# Designing a minibinder for acylphosphatase

Target, acylphosphatase: MVKIGGKFLIKGTVQGVFFRNFCKESADSLNLKGYVRNLESGEVEVYAEGDKENLAKLEAILKQGPPHAQIRELKIEEKKWSGEFKDFKVIRF

Starting binder: MEEELREIERLLEEVRRRARSPAARARLATKEWMARVVLNNPAEVERRDIELLLEIARAEARR

The two are predicted to dock like this:
Amino acid sequence: MVKIGGKFLIKGTVQGVFFRNFCKESADSLNLKGYVRNLESGEVEVYAEGDKENLAKLEAILKQGPPHAQIRELKIEEKKWSGEFKDFKVIRF
Amino acid sequence: MEEELREIERLLEEVRRRARSPAARARLATKEWMARVVLNNPAEVERRDIELLLEIARAEARR
């Protein structure tokens, strides 16, 4: 089992409560830890860490997005697994 | 916002009574998930979230 982190930067119709909670539910289902937050740029930042295969699944899920969300762009940067997160949190600010 | 939430509940109840096919039930399940997100996260919800859900519920009820 290879553990890594991934930092996603997402553009689209993504700053509502529904997208943030979609990210949390998806990460939880994949046993990934980290956070989601709105950026002042209008983008959403997701950090997730855990099993590399599950992180790849999360990427695919987020590229599709939930119903009624438009994902215009998703960039991902691979990170070293930090081990610093106990859960996946929605960060409002 | 309370009036919109009551309208959303009414619309989804109407849709629920009519939803028989797997496709209709799947569309309803999405809206019910959105409603639960609103109810479970009141401090995070903004007016635009409510307006989106209301618009979506109205569109579904008209099918």

Every structure and binding outcome here comes from computation, not from experiment.

## Helix 2 and the adjoining loop

Suppose W33N and L52Y are introduced into the starting binder. What happens to its binding?

Result: It is predicted to weaken greatly. In the reference, meaning the best design so far, binder W33 lies against target F18, F22 and E25 and hydrogen-bonds to E25, while L52 on helix 3 also meets target F18. The candidate cannot be placed reliably on the target. Losing the broad tryptophan ring is a plausible cause, but either replacement could contribute.

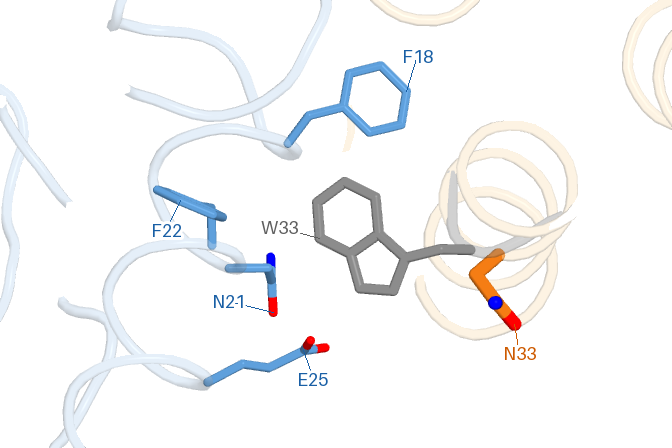
W33N, laid onto the earlier pose, near target F18, N21, F22 and E25, with the old side chain gray, the new one orange and target residues blue. Only one of the repeated predictions is pictured each time, with dashes for its possible hydrogen bonds; the discussion ignores those that don't recur across predictions.

Would A43P, in the binder's loop, compromise its hold on the target?

Result: Yes, the predicted hold loosens. Alanine only grazes target R92, and proline makes no lasting contact. The salt bridge to R92 passes from binder E46 to E44, suggesting that proline's restricted backbone reshapes the loop.

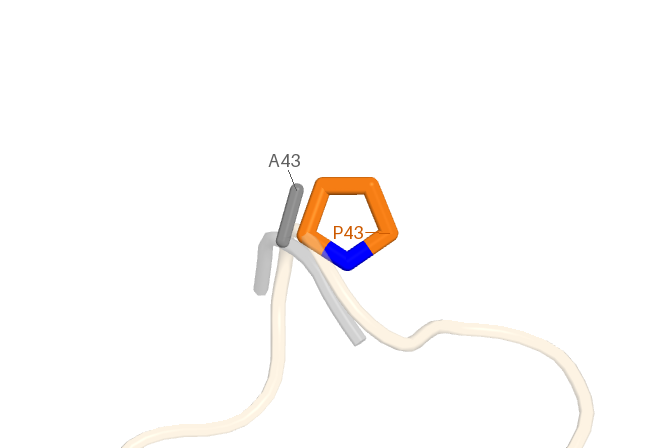
A43P, with no target residue close enough to draw.

Judge the candidate carrying W33E and V38I, both on helix 2: does binding drop?

Result: Yes, predicted binding drops. Binder I38 touches target F18 as valine does. E33, however, gives up tryptophan's packing and hydrogen bond and puts a negative charge beside target E25. Repulsion and lost packing are likely causes, although the replacements are not tested separately.

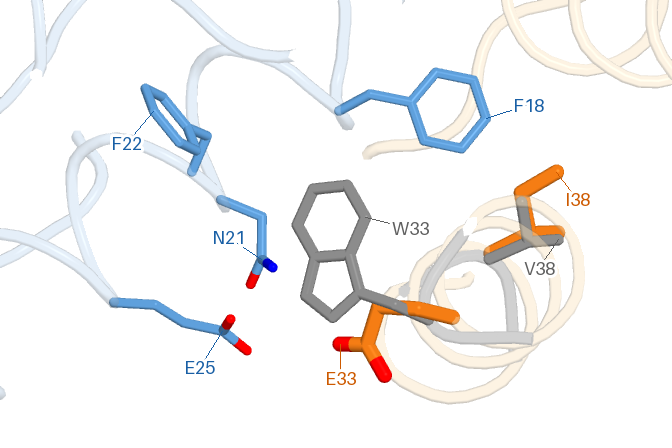
W33E and V38I with target F18, N21, F22 and E25.

Is binding preserved with V37A, on helix 2?

Result: No, it is predicted to fall sharply. Binder V37 rests against target V17, F18 and N21, and the shorter alanine no longer reaches V17. Binder N41 picks up that contact, but E44 and E46 lose their bonds to target R92, with E44 turning to target R20. Valine's bulk may help seat both helix and loop.

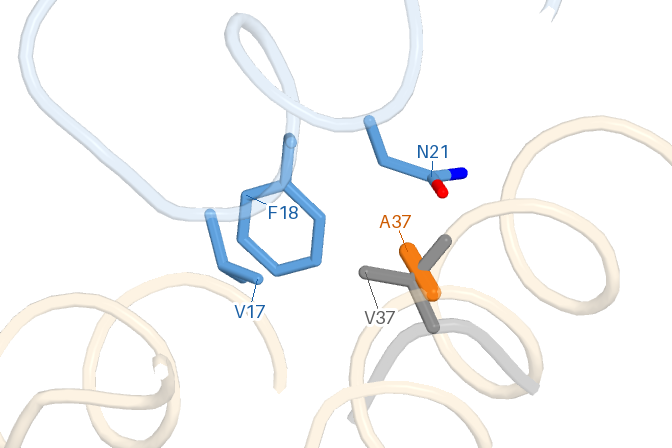
V37A with target V17, F18 and N21.

Suppose A35H is introduced into helix 2. What happens to binding?

Result: It is predicted to improve, and this candidate becomes the reference. Neither alanine nor histidine touches the target consistently, and the backbone hydrogen bond between binder E44 and target R92 disappears. The contacts do not explain the gain.

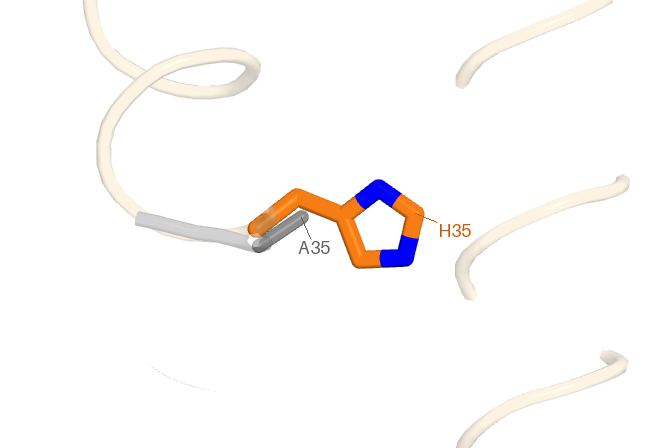
A35H, with no target residue near enough to show.

## Helix 3 and its surroundings

Would E46T in the loop and D49V on helix 3 compromise the binder's hold?

Result: Yes, the predicted hold is far weaker. In the reference, binder E46 has no stable contact, but D49 nestles against target G16, V17 and F18 and hydrogen-bonds to the V17 backbone. Valine's side chain cannot make that bond, which may be why the candidate finds no dependable placement. A contribution from E46T remains possible.

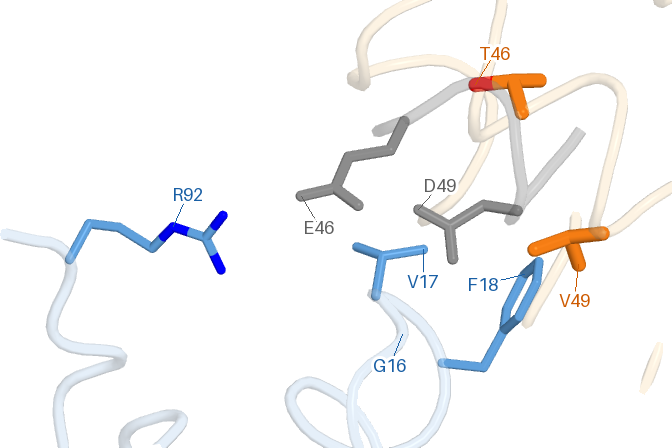
D49V and E46T, laid onto the earlier pose, with target G16, V17, F18 and R92.

Judge I56L, on helix 3: does binding drop?

Result: No, predicted binding holds about steady. Leucine sits against target H68 as isoleucine does, so this spot seems to accept either hydrophobic shape. The reference stays unchanged.

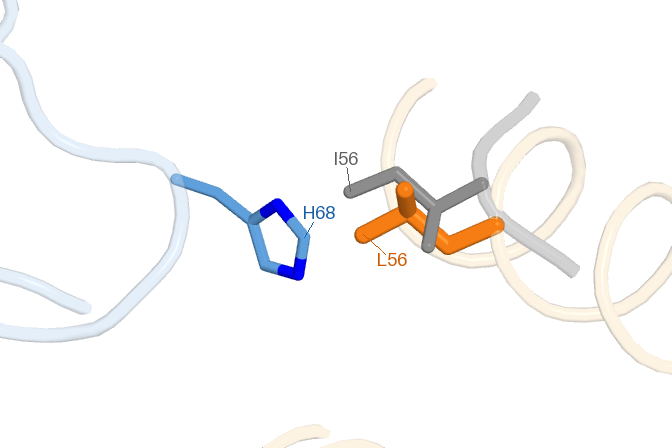
I56L beside target H68.

Is binding preserved when I56L is paired with K31L, on helix 2?

Result: It is predicted to be preserved and improved, and both replacements join A35H in the reference. Binder L56 keeps the contact with target H68, whereas L31 loses lysine's faint touch there. Elsewhere, binder E44 gains a hydrogen bond to target N21 and packing against V90, binder E46 bonds to the target G16 backbone, and binder R48 no longer sits near the like-charged target R20. Since I56L alone changes little, K31L appears to help indirectly, by itself or through the pairing.

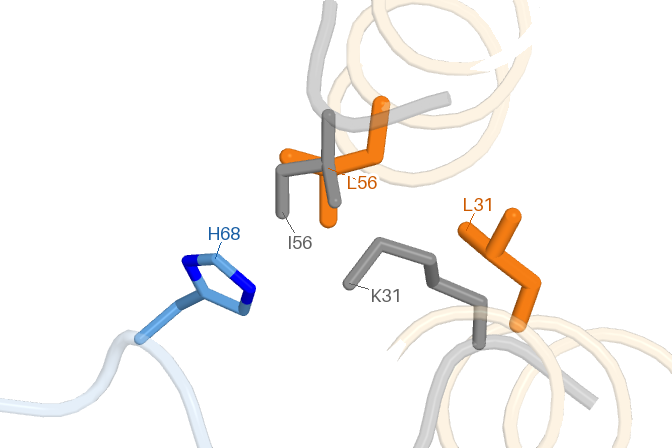
I56L and K31L with target H68.

Suppose I50V is introduced into helix 3. What happens to binding?

Result: It is expected to weaken. Neither side chain makes lasting contact with the target, yet binder E46 loses its hydrogen bond to the target G16 backbone. The larger isoleucine may support the binder's own structure near the loop.

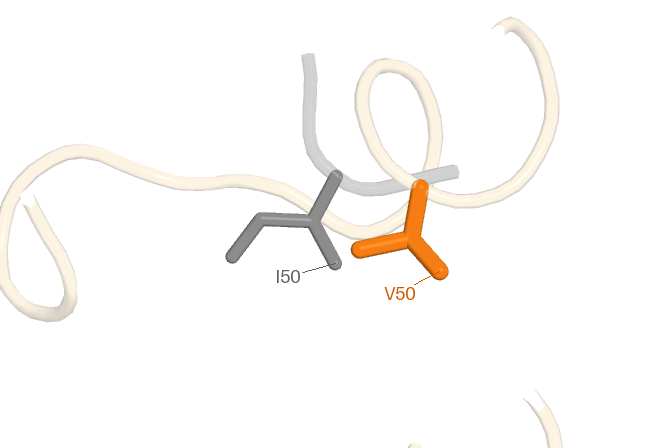
I50V, with no target residue within drawing range.

Would L52F, on helix 3, compromise the binder's hold?

Result: Yes, the modelled hold weakens. Binder L52 touches target V17, and phenylalanine reaches F18 and H68 as well. Meanwhile, binder E44 and E46 lose backbone hydrogen bonds with target R20 and G16, respectively. The ring may gain its packing at the expense of nearby polar contacts.

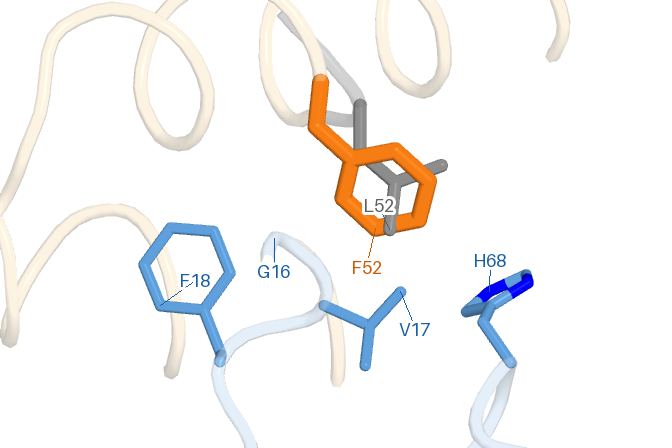
L52F with target G16, V17, F18 and H68.

## The surface around target F18 and R20

Judge E44Y, in the binder's loop: does binding drop?

Result: Yes, predicted binding drops steeply. Binder E44 makes a backbone hydrogen bond with target R20, bonds to N21 and lies against V90 and R92. Tyrosine keeps only the R92 contact, and binder E46 loses its salt bridge to target R20. A bulky, neutral ring seems to fit this polar network poorly.

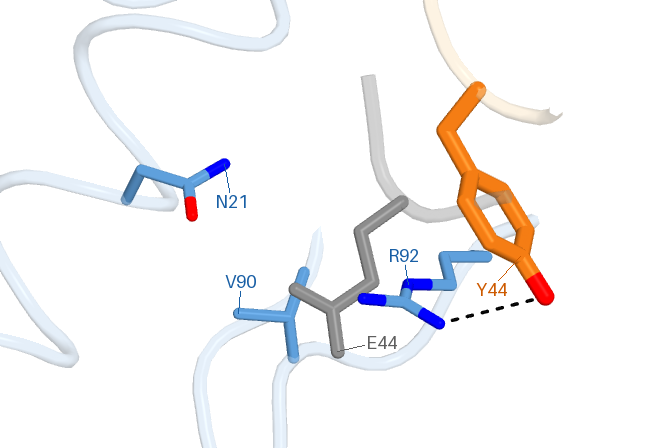
E44Y with target N21, V90 and R92.

Is binding preserved with D49A and L53V, both on helix 3?

Result: No, it is predicted to be greatly reduced. In the reference, binder D49 hydrogen-bonds to the backbone of target V17 and F18 and forms a salt bridge with R20. Alanine merely touches F18, as position 53 does before and after. The missing carboxylate is the likelier cause, though the pair does not isolate it.

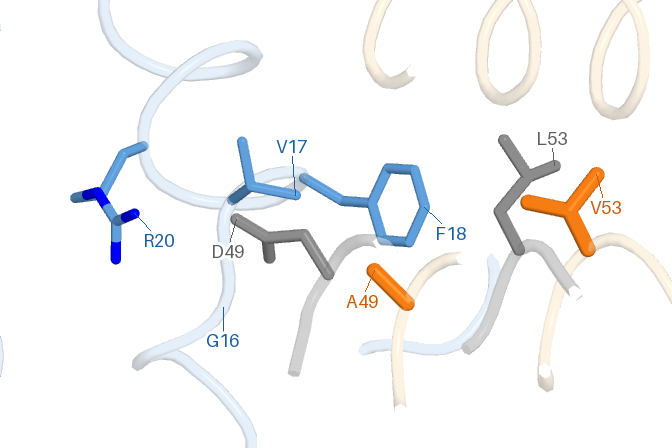
D49A and L53V with target G16, V17, F18 and R20.

Suppose D49E is introduced into the binder. What happens to binding?

Result: It is predicted to improve, and D49E enters the reference. Glutamate retains the packing against target G16 and F18, the F18 backbone bond and the R20 salt bridge, but drops the V17 backbone bond. Binder E46 gains packing against target R20, and binder R48 against target G16. The longer side chain may let the same charge settle more comfortably.

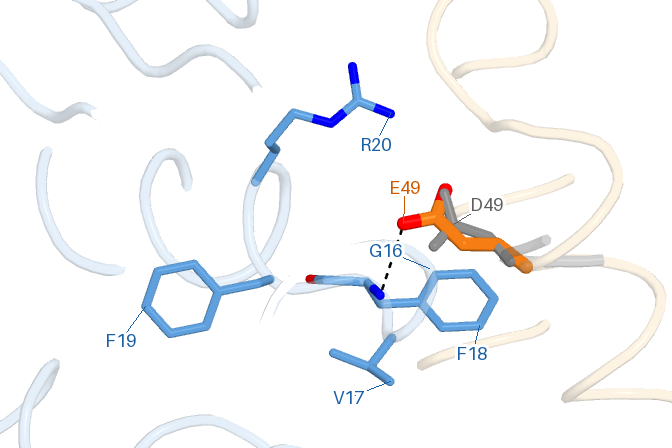
D49E with target G16, V17, F18, F19 and R20.

Would E46R in the loop and R48A on helix 3 compromise the binder's hold?

Result: Yes, a severe loss is predicted. Binder E46 forms a salt bridge with target R20 and a hydrogen bond with N38, while binder R48 bonds to target Q15 and lies along Q15 and G16. Neither new residue keeps a stable contact. Reversing the charge near R20 and shortening position 48 could both contribute.

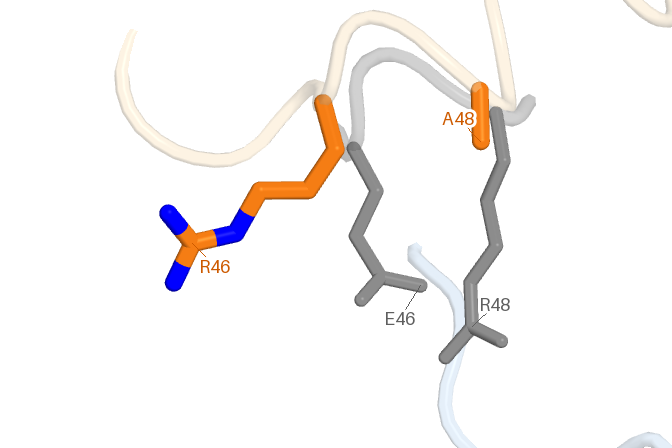
E46R and R48A, with the old binder laid onto the new pose and no target residue close enough to draw.

Judge M34N, on helix 2: does binding drop?

Result: Yes, computed binding falls a long way. Binder M34 leans on target F18, and with asparagine there the complex cannot be modelled reliably. A short polar side chain is probably a poor substitute for flexible, hydrophobic methionine against an aromatic ring.

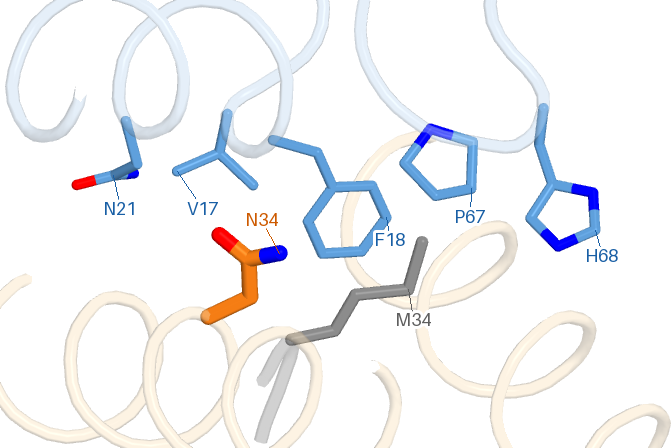
M34N with target V17, F18, N21, P67 and H68.

Is binding preserved with E44Q in the loop and E49D on helix 3?

Result: No, it is predicted to be far weaker. Binder Q44 keeps the hydrogen bond to target N21 and gains contact with V17, but loses R20 and V90. Binder D49 bonds to the backbone of target V17 instead of F18, and both it and binder E46 lack the salt bridge to target R20. E49D undoes an earlier gain, while the share due to E44Q is uncertain.

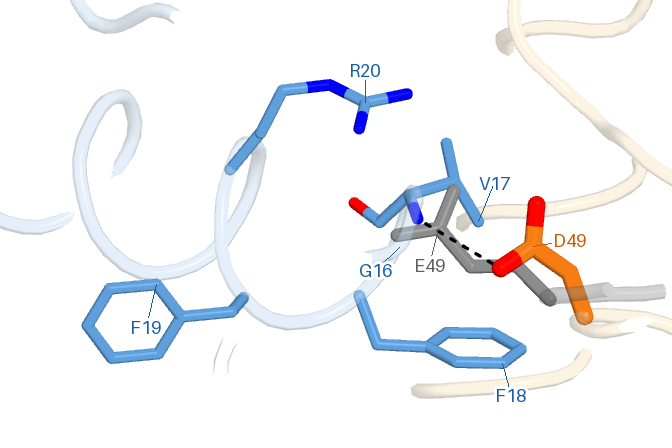
E49D with target G16, V17, F18, F19 and R20.

## The whole interface

The best design carries K31L, A35H, D49E and I56L. It is predicted to bind far better than the starting binder, with a confidently modelled interface.

Final binder: MEEELREIERLLEEVRRRARSPAARARLATLEWMHRVVLNNPAEVERREIELLLELARAEARR

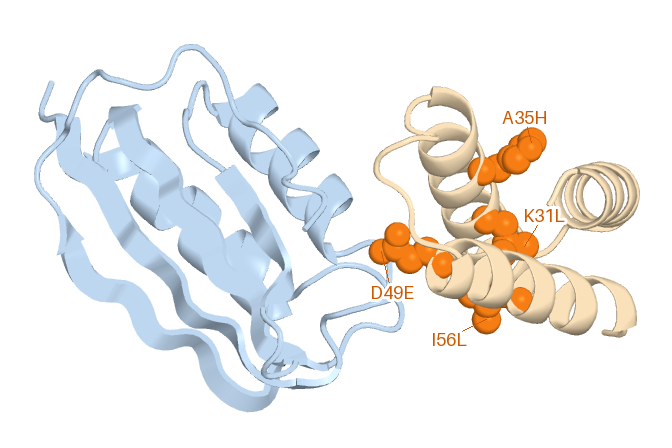
The final complex, with the target pale blue, the binder pale orange and side chains that differ from the start as orange spheres.

The predictions favor hydrophobic cover for target F18, supplied by binder W33, M34, V37 and V38, with W33 also reaching target F22, E25 and P66. On helix 3, leucine suits position 52 beside target V17, and leucine or isoleucine suits position 56 beside target H68.

They also favor acidic side chains around target R20. Binder E46 and E49 form the salt bridges, E49 also bonds to the target backbone, and E44 links target R20, N21 and V90. Binder R48 adds a hydrogen bond to target Q15. Binder L31, H35 and I50 appear worth keeping despite lacking stable target contacts.

The predictions disfavor small or polar residues in the hydrophobic patch, aromatic rings at binder positions 44 and 52, and proline at 43. Candidates that remove or reverse a charge at 44, 46 or 49 all fare much worse, though most also carry a second replacement.